The target is an Asp23/Gls24 family envelope stress response protein from Pseudonocardiaceae.

Target sequence: MSRVLDVPRELAEPAERGTLTVGHAVVRKVAQHAADQVPGTSRAGKKGTKAKVGGLDNDVDLALDLALQYPAPVRTVVGVVREKVTEEVELLTGYHVRTLAVTVSALLPDVPPRVR

Starting nanobody (VHH) binder, numbered sequentially rather than by an antibody scheme: QVQLQESGGGLVQAGGSLRLSCAASGFTFSSYVMGWYRQAPGKEREFVAAISSTGLTNYADSVKGRFTISRDNAKNTVYLQMNSLKPEDTAVYYCAAKGRVRGIYYEYWGQGTQVTVSS

Modelled complex:
Amino acid sequence: MSRVLDVPRELAEPAERGTLTVGHAVVRKVAQHAADQVPGTSRAGKKGTKAKVGGLDNDVDLALDLALQYPAPVRTVVGVVREKVTEEVELLTGYHVRTLAVTVSALLPDVPPRVR
Amino acid sequence: QVQLQESGGGLVQAGGSLRLSCAASGFTFSSYVMGWYRQAPGKEREFVAAISSTGLTNYADSVKGRFTISRDNAKNTVYLQMNSLKPEDTAVYYCAAKGRVRGIYYEYWGQGTQVTVSS
Repeated sequence: MSRVLDVPRELAEPAERGTLTVGHAVVRKVAQHAADQVPGTSRAGKKGTKAKVGGLDNDVDLALDLALQYPAPVRTVVGVVREKVTEEVELLTGYHVRTLAVTVSALLPDVPPRVR
Repeated sequence: QVQLQESGGGLVQAGGSLRLSCAASGFTFSSYVMGWYRQAPGKEREFVAAISSTGLTNYADSVKGRFTISRDNAKNTVYLQMNSLKPEDTAVYYCAAKGRVRGIYYEYWGQGTQVTVSS
């Protein structure tokens, strides 16, 4: 049994994508992890990106609080964060990201990568 | 041509273990979210586990702690290690690849491999 889904911008009906039982806590962790993987984000002074998740049904609203490395091409890094977070949340959890608000709350010096 | 080929299914006693593999070709494996789904007779297909391109995982509550998804991008292969198997885990297990290219979602599926857990 094989199915190829080619749906522009909108997801197929939730039932066609299998059973979805993911909670907003998982969405929050996915969003934070995806943002922290983007080059130019910083974890100095706090433990990475903070995310808040809301929404109804299959839609989620995300608010991200980023710290960026200094100096940083802020517009470029934020653009990449928006793309990566949307992609990882939608593909891994099956929720649709309705809104994604991004706040850059700090520009911080580079922080050495945390080993494990 | 996209291909997803599952292997590793079979008959196992409750409490036992199996490792499923899914070999992929025909797309950029490293950029896709890989997943496992299952369908028991007379039931809807249900989510089991998924692993993102960056290694983040998500599991159904019914398998959390017992199943582990992993991927090897050099071999274009995703795995499902299934431990402490229960009769309720009996199903056809499907590998899936999901990606987003220029705003369009793509989804590919394997043919499935049977897992049967006897009491």

Every structure and binding outcome described here is computed, not measured.

What does N to D at position 58, in the binder's CDR2, do to the starting design?

Result: The candidate is a poorer predicted binder. The edit trades a neutral amide for a negative charge of similar size. Neither design can be placed reliably on the target, so contacts cannot explain the difference. The starting design remains the running best.

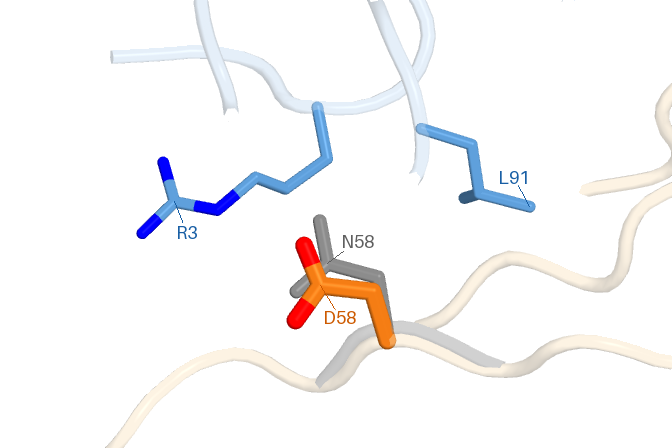
N to D at position 58 near target R3 and L91, with the earlier binder overlaid on the candidate's pose (old side chain gray, new orange, target residues blue). Here and below, any dashes link polar atoms that lie close in one sampled model; only those that persist from model to model count as bonds in the text.

How does L to I at position 56, also in CDR2, fare?

Result: Predicted affinity rises. The binder now has a well-defined pose, with its I56 resting against target K29, V30, H33 and L92, all in helices. Isoleucine is as large as leucine but branches closer to the backbone, so shape probably accounts for the better fit. This candidate becomes the running best.

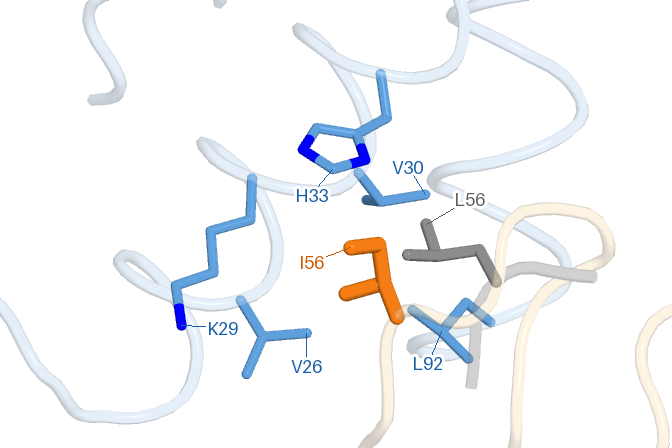
L to I at position 56, with target V26, K29, V30, H33 and L92.

What follows from R to I at position 100, in CDR3?

Result: Predicted affinity is essentially unchanged. Binder R100 lies against target E87, and isoleucine keeps that contact while also reaching target L91. The added nonpolar contact may offset the loss of a positive charge near an acidic residue. The running best keeps R100.

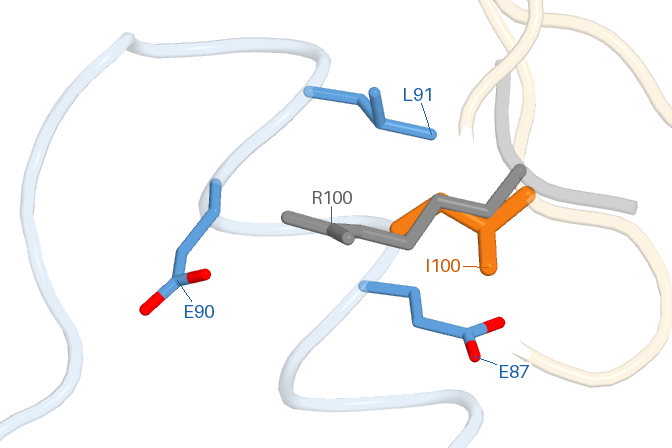
R to I at position 100, with target E87, E90 and L91.

What happens when S to N at position 31, in CDR1, is paired with I to L at position 56, in CDR2?

Result: The pair is predicted to impair binding severely. Binder S31 only grazes target E88, whereas I56 sits against target K29, V30, H33 and L92. After the edits there is no reliable pose. The return to the starting leucine is a plausible cause, but this candidate cannot separate the two effects. Neither edit is kept.

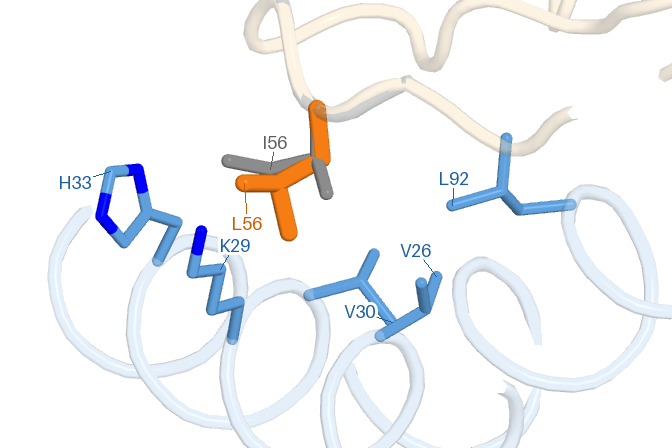
I to L at position 56, overlaid on the earlier pose, with target V26, K29, V30, H33 and L92.

How does the binder respond to A to Y at position 50, in CDR2?

Result: Predicted affinity falls sharply. Binder A50 makes only light contact with target L92, and with tyrosine the binder has no clear placement. A light contact need not mean spare room, and the large ring may crowd the interface or the binder's own side chains. A50 stays.

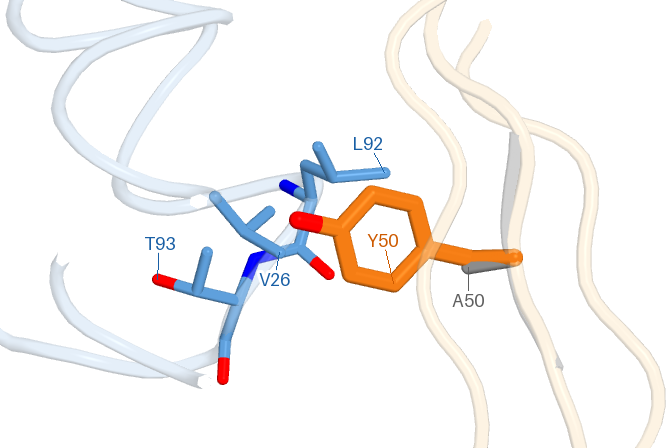
A to Y at position 50, overlaid on the earlier pose, with target V26, L92 and T93.

What is the effect of N to F at position 58, in CDR2?

Result: This is a much poorer predicted binder. Binder N58 rests against target V26 and L92, nonpolar neighbours that might seem to suit phenylalanine, yet the pose becomes uncertain. The ring may be too bulky, or the polar amide may matter. The running best retains N58.

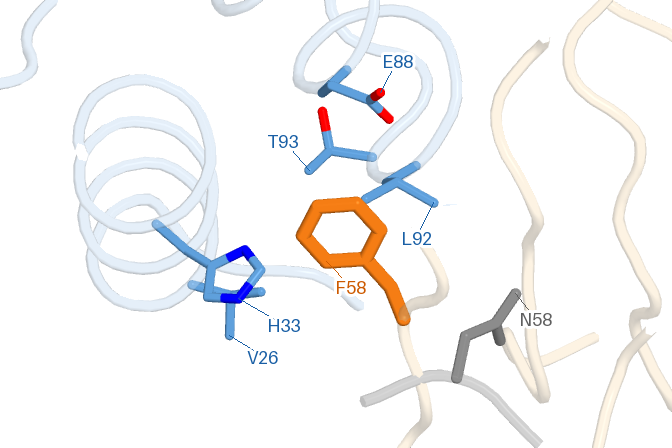
N to F at position 58, with target V26, H33, E88, L92 and T93.

Where does T to I at position 57, in CDR2, lead?

Result: The candidate is far inferior by the score and is dropped. Binder T57 just brushes target V26, and the isoleucine version has no dependable pose. So slight a contact does not explain the loss. Threonine's hydroxyl may instead help shape the segment carrying binder I56 and N58.

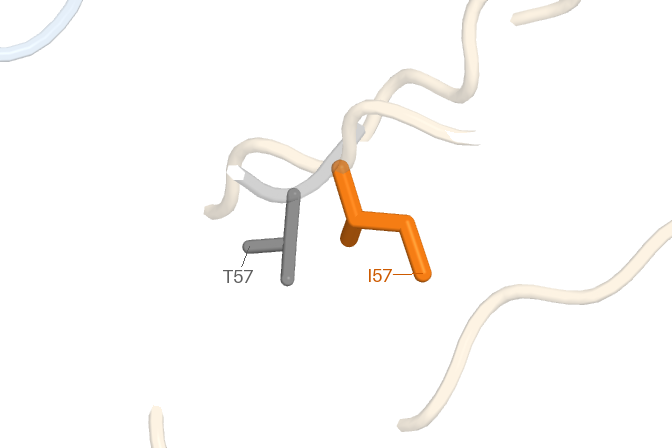
T to I at position 57, with no target residue close enough to be drawn.

What comes of Y to W at position 105, in CDR3?

Result: The edit is predicted to impair binding greatly. Binder Y105 leans on target L91, while the tryptophan candidate cannot be placed with confidence. Both residues are aromatic, but tryptophan is larger and lacks the hydroxyl, and either difference could matter. Y105 is retained.

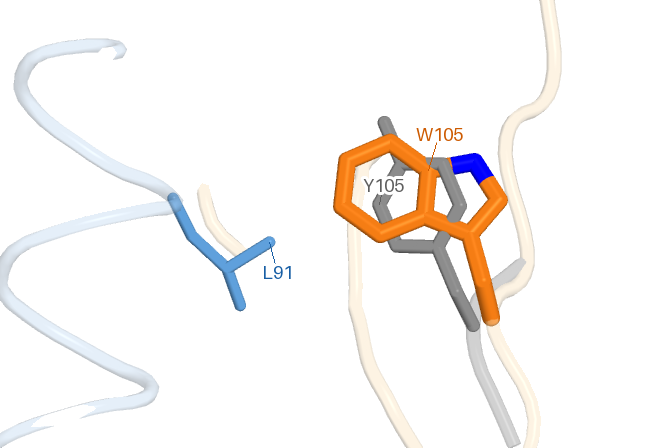
Y to W at position 105, overlaid on the earlier pose, with target L91.

How does T to D at position 57, in CDR2, compare with the running best?

Result: Predicted affinity falls. Threonine's glancing contact with target V26 again gives way to an uncertain pose. Both a nonpolar and a charged replacement fare worse, which suggests a preference for threonine's particular shape and polarity, though the contacts do not show why. T57 stays.

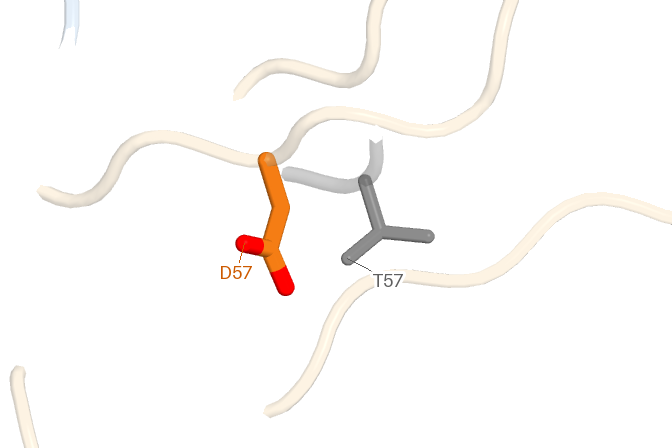
T to D at position 57, with no target residue within drawing range.

What do S to K at position 53 and N to V at position 58 do together in CDR2?

Result: They make a poorer predicted binder. Binder S53 hydrogen-bonds to target E88, whereas K53 forms a salt bridge with target E87. Binder V58 meets target V26 and V30, where N58 meets V26 and L92. The pose shifts, and binder R100 gains a salt bridge to target E90, but binder T54 leaves target Q37 and binder I56 leaves target K29 and V30. The new charge pairs apparently do not repay the lost contacts, although neither edit can be blamed alone. Both are discarded.

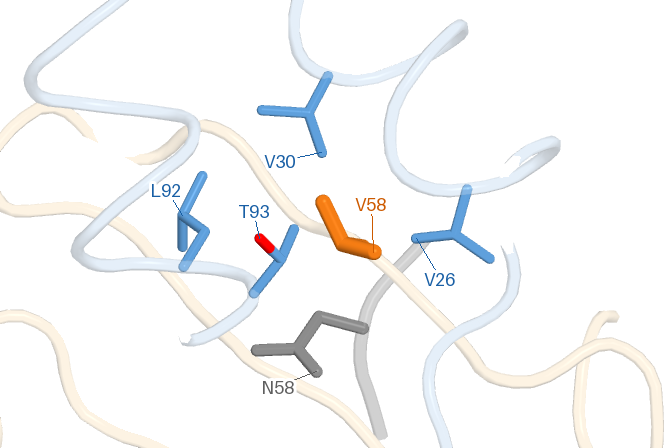
N to V at position 58, with target V26, V30, L92 and T93.

What happens with V to G at position 33, in CDR1?

Result: Predicted affinity falls steeply. Binder V33 sits against target L91 and L92, and with glycine no reliable pose emerges. Removing the side chain probably takes away a close hydrophobic fit to these leucines, and it may also loosen the backbone. The running best keeps V33.

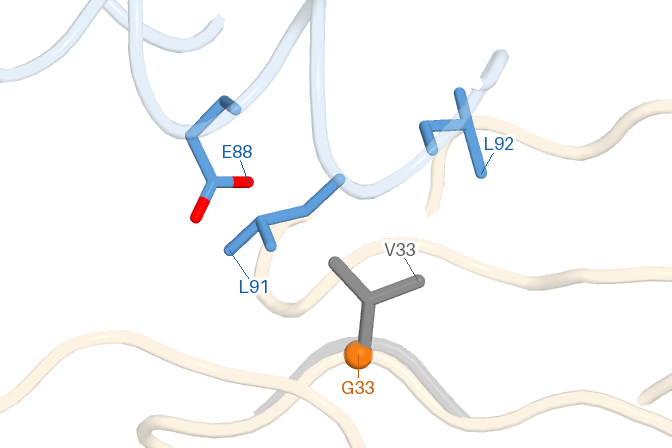
V to G at position 33, overlaid on the earlier pose, with target E88, L91 and L92.

How do S to N at position 52 and N to M at position 58, both in CDR2, fare as a pair?

Result: By the score, this candidate is far inferior. Binder S52 and N58 both contact target L92, and N58 also reaches target V26. With the replacements, the binder's placement is unresolved. Both new side chains are longer and could crowd that leucine, but their effects are not separated. Neither is carried forward.

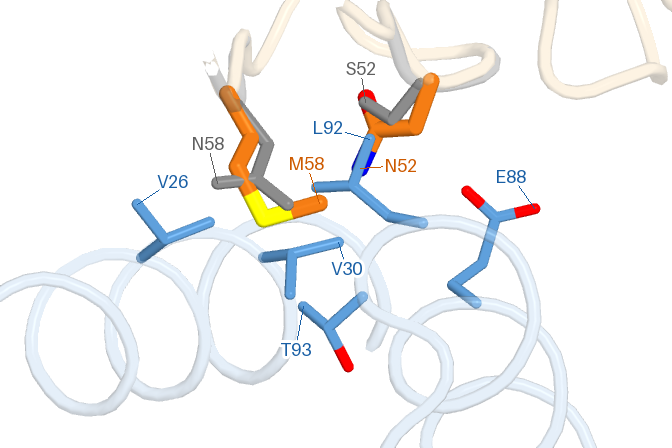
S to N at position 52 and N to M at position 58, overlaid on the earlier pose, with target V26, V30, E88, L92 and T93.

What does K to N at position 98, in CDR3, change?

Result: It yields a much poorer predicted binder. Binder K98 only skims target L91, yet the shorter, uncharged asparagine leaves no trustworthy pose. That faint contact does not account for so large an effect, and lysine may have a role in supporting the loop. K98 remains.

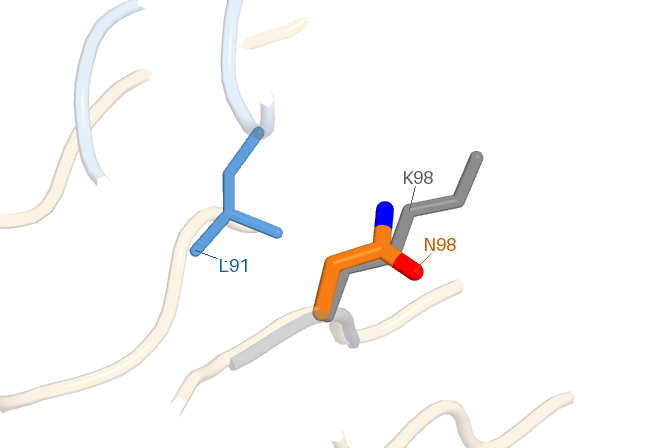
K to N at position 98, overlaid on the earlier pose, with target L91.

What follows from T to V at position 54, in CDR2, together with I to T at position 104, in CDR3?

Result: The pair is predicted to improve binding. Binder T54 contacts target Q37, and in a shifted pose V54 lies against target H33, A34 and Q37. Valine replaces threonine's hydroxyl with a methyl group, which may suit the nonpolar parts of this helix face. Binder position 104 has no consistent target contact before or after, but it could act through loop shape, so the credit cannot be assigned to one edit. Both join I56 in the new running best.

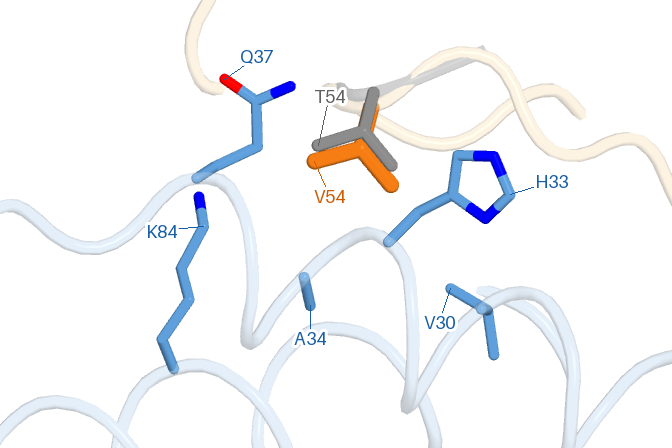
T to V at position 54, with the earlier binder overlaid on the candidate's pose, beside target V30, H33, A34, Q37 and K84.

What does I to L at position 56, in CDR2, do on its own?

Result: Predicted affinity falls a long way. Binder I56 nestles against target K29, V30, H33 and L92, while leucine leaves the pose undetermined. With no accompanying edit, this strengthens the inference that the patch favors isoleucine's shape and that hydrophobicity alone is not enough. I56 stays.

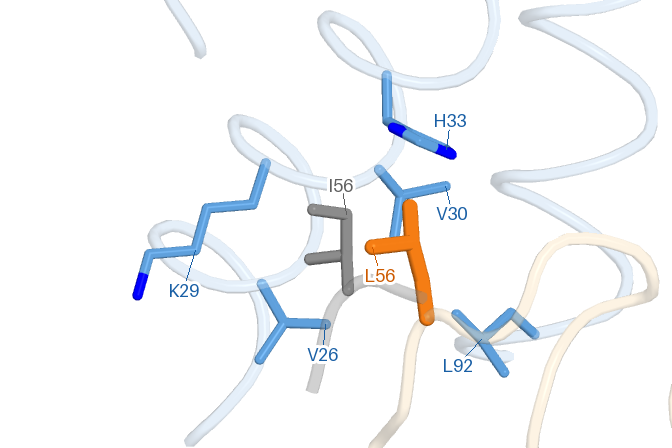
I to L at position 56, with target V26, K29, V30, H33 and L92.

How does V to L at position 33, in CDR1, turn out?

Result: The edit is predicted to impair binding badly. Binder V33 contacts target L91 and L92, but the candidate adopts a different pose, with L33 against target G94. Since glycine also fares poorly here, the site seems to need a side chain of about valine's size and shape. V33 is kept.

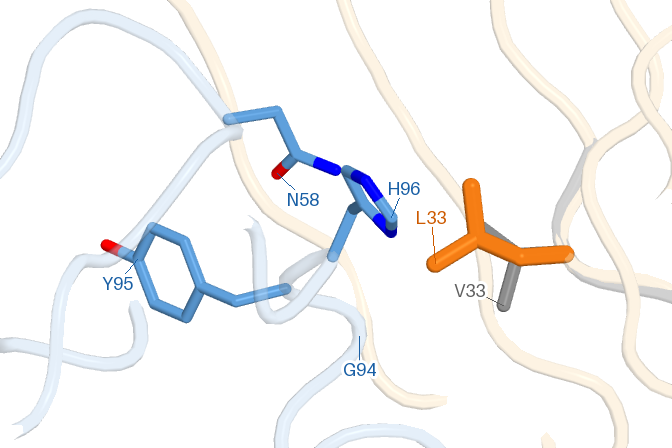
V to L at position 33, with the earlier binder overlaid on the candidate's pose, beside the target's N58, G94, Y95 and H96.

What is the effect of G to R at position 99, in CDR3?

Result: The candidate is a better predicted binder. Binder G99 scarcely reaches target L91, whereas R99 lies along target E87 and forms a salt bridge with it. As the pose shifts, binder K98 settles against target L91, and binder R100 gains a backbone hydrogen bond to target E87 and a salt bridge to target E90. Binder V33 loses its contact with target L92. Matching positive side chains to this acidic stretch of helix probably outweighs that loss. The candidate becomes the running best.

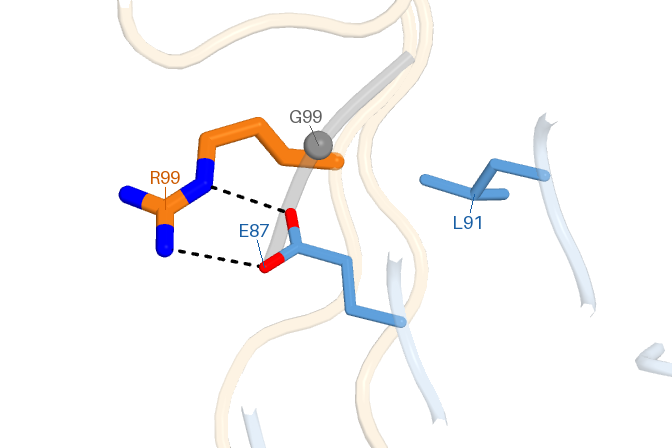
G to R at position 99, with the earlier binder overlaid on the candidate's pose, beside target E87 and L91.

The best design overall carries T to V at position 54, L to I at position 56, G to R at position 99 and I to T at position 104. It is a far better predicted binder than the starting design, and its interface is modelled with moderate confidence.

Final sequence: QVQLQESGGGLVQAGGSLRLSCAASGFTFSSYVMGWYRQAPGKEREFVAAISSVGITNYADSVKGRFTISRDNAKNTVYLQMNSLKPEDTAVYYCAAKRRVRGTYYEYWGQGTQVTVSS

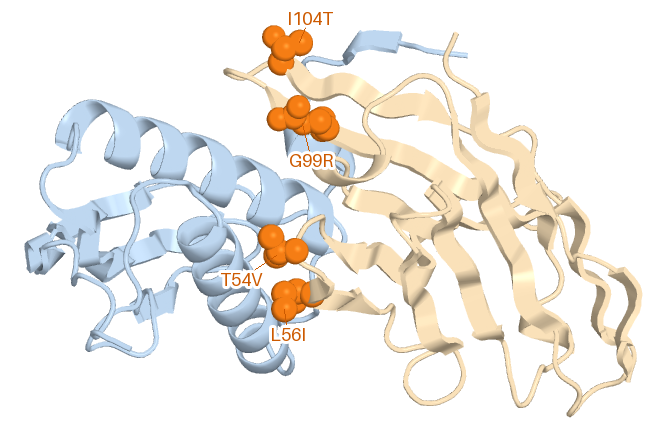
The whole final complex, with the target pale blue, the binder pale orange and the side chains that differ from the start as orange spheres.

Against this target, the predictions favor closely fitted nonpolar side chains beside a group of polar and charged contacts. Binder position 56 favors isoleucine over leucine against target K29, V30, H33 and L92, and position 33 favors valine against target L91. Valine at binder position 54 extends the packing to target H33, A34 and Q37, though its benefit is seen only together with T104.

The target's acidic residues appear to want positive charges and hydrogen-bond donors. Binder R99 pairs with target E87 and binder R100 with target E90, although isoleucine does about as well at position 100 in an earlier design. Binder S53 hydrogen-bonds to target K84 and E88. Binder Y105 hydrogen-bonds to target E90 and joins binder K98 against target L91. Around target L92, the predictions favor the binder's small polar S52 and N58, the latter bonding to that leucine's backbone.

The predictions argue against added bulk at binder positions 33, 50, 58 and 105, against glycine at 33 and asparagine at 98, and against giving up CDR2 packing for new salt bridges. They also favor keeping binder T57, a reminder that a residue with little target contact is not necessarily free to change.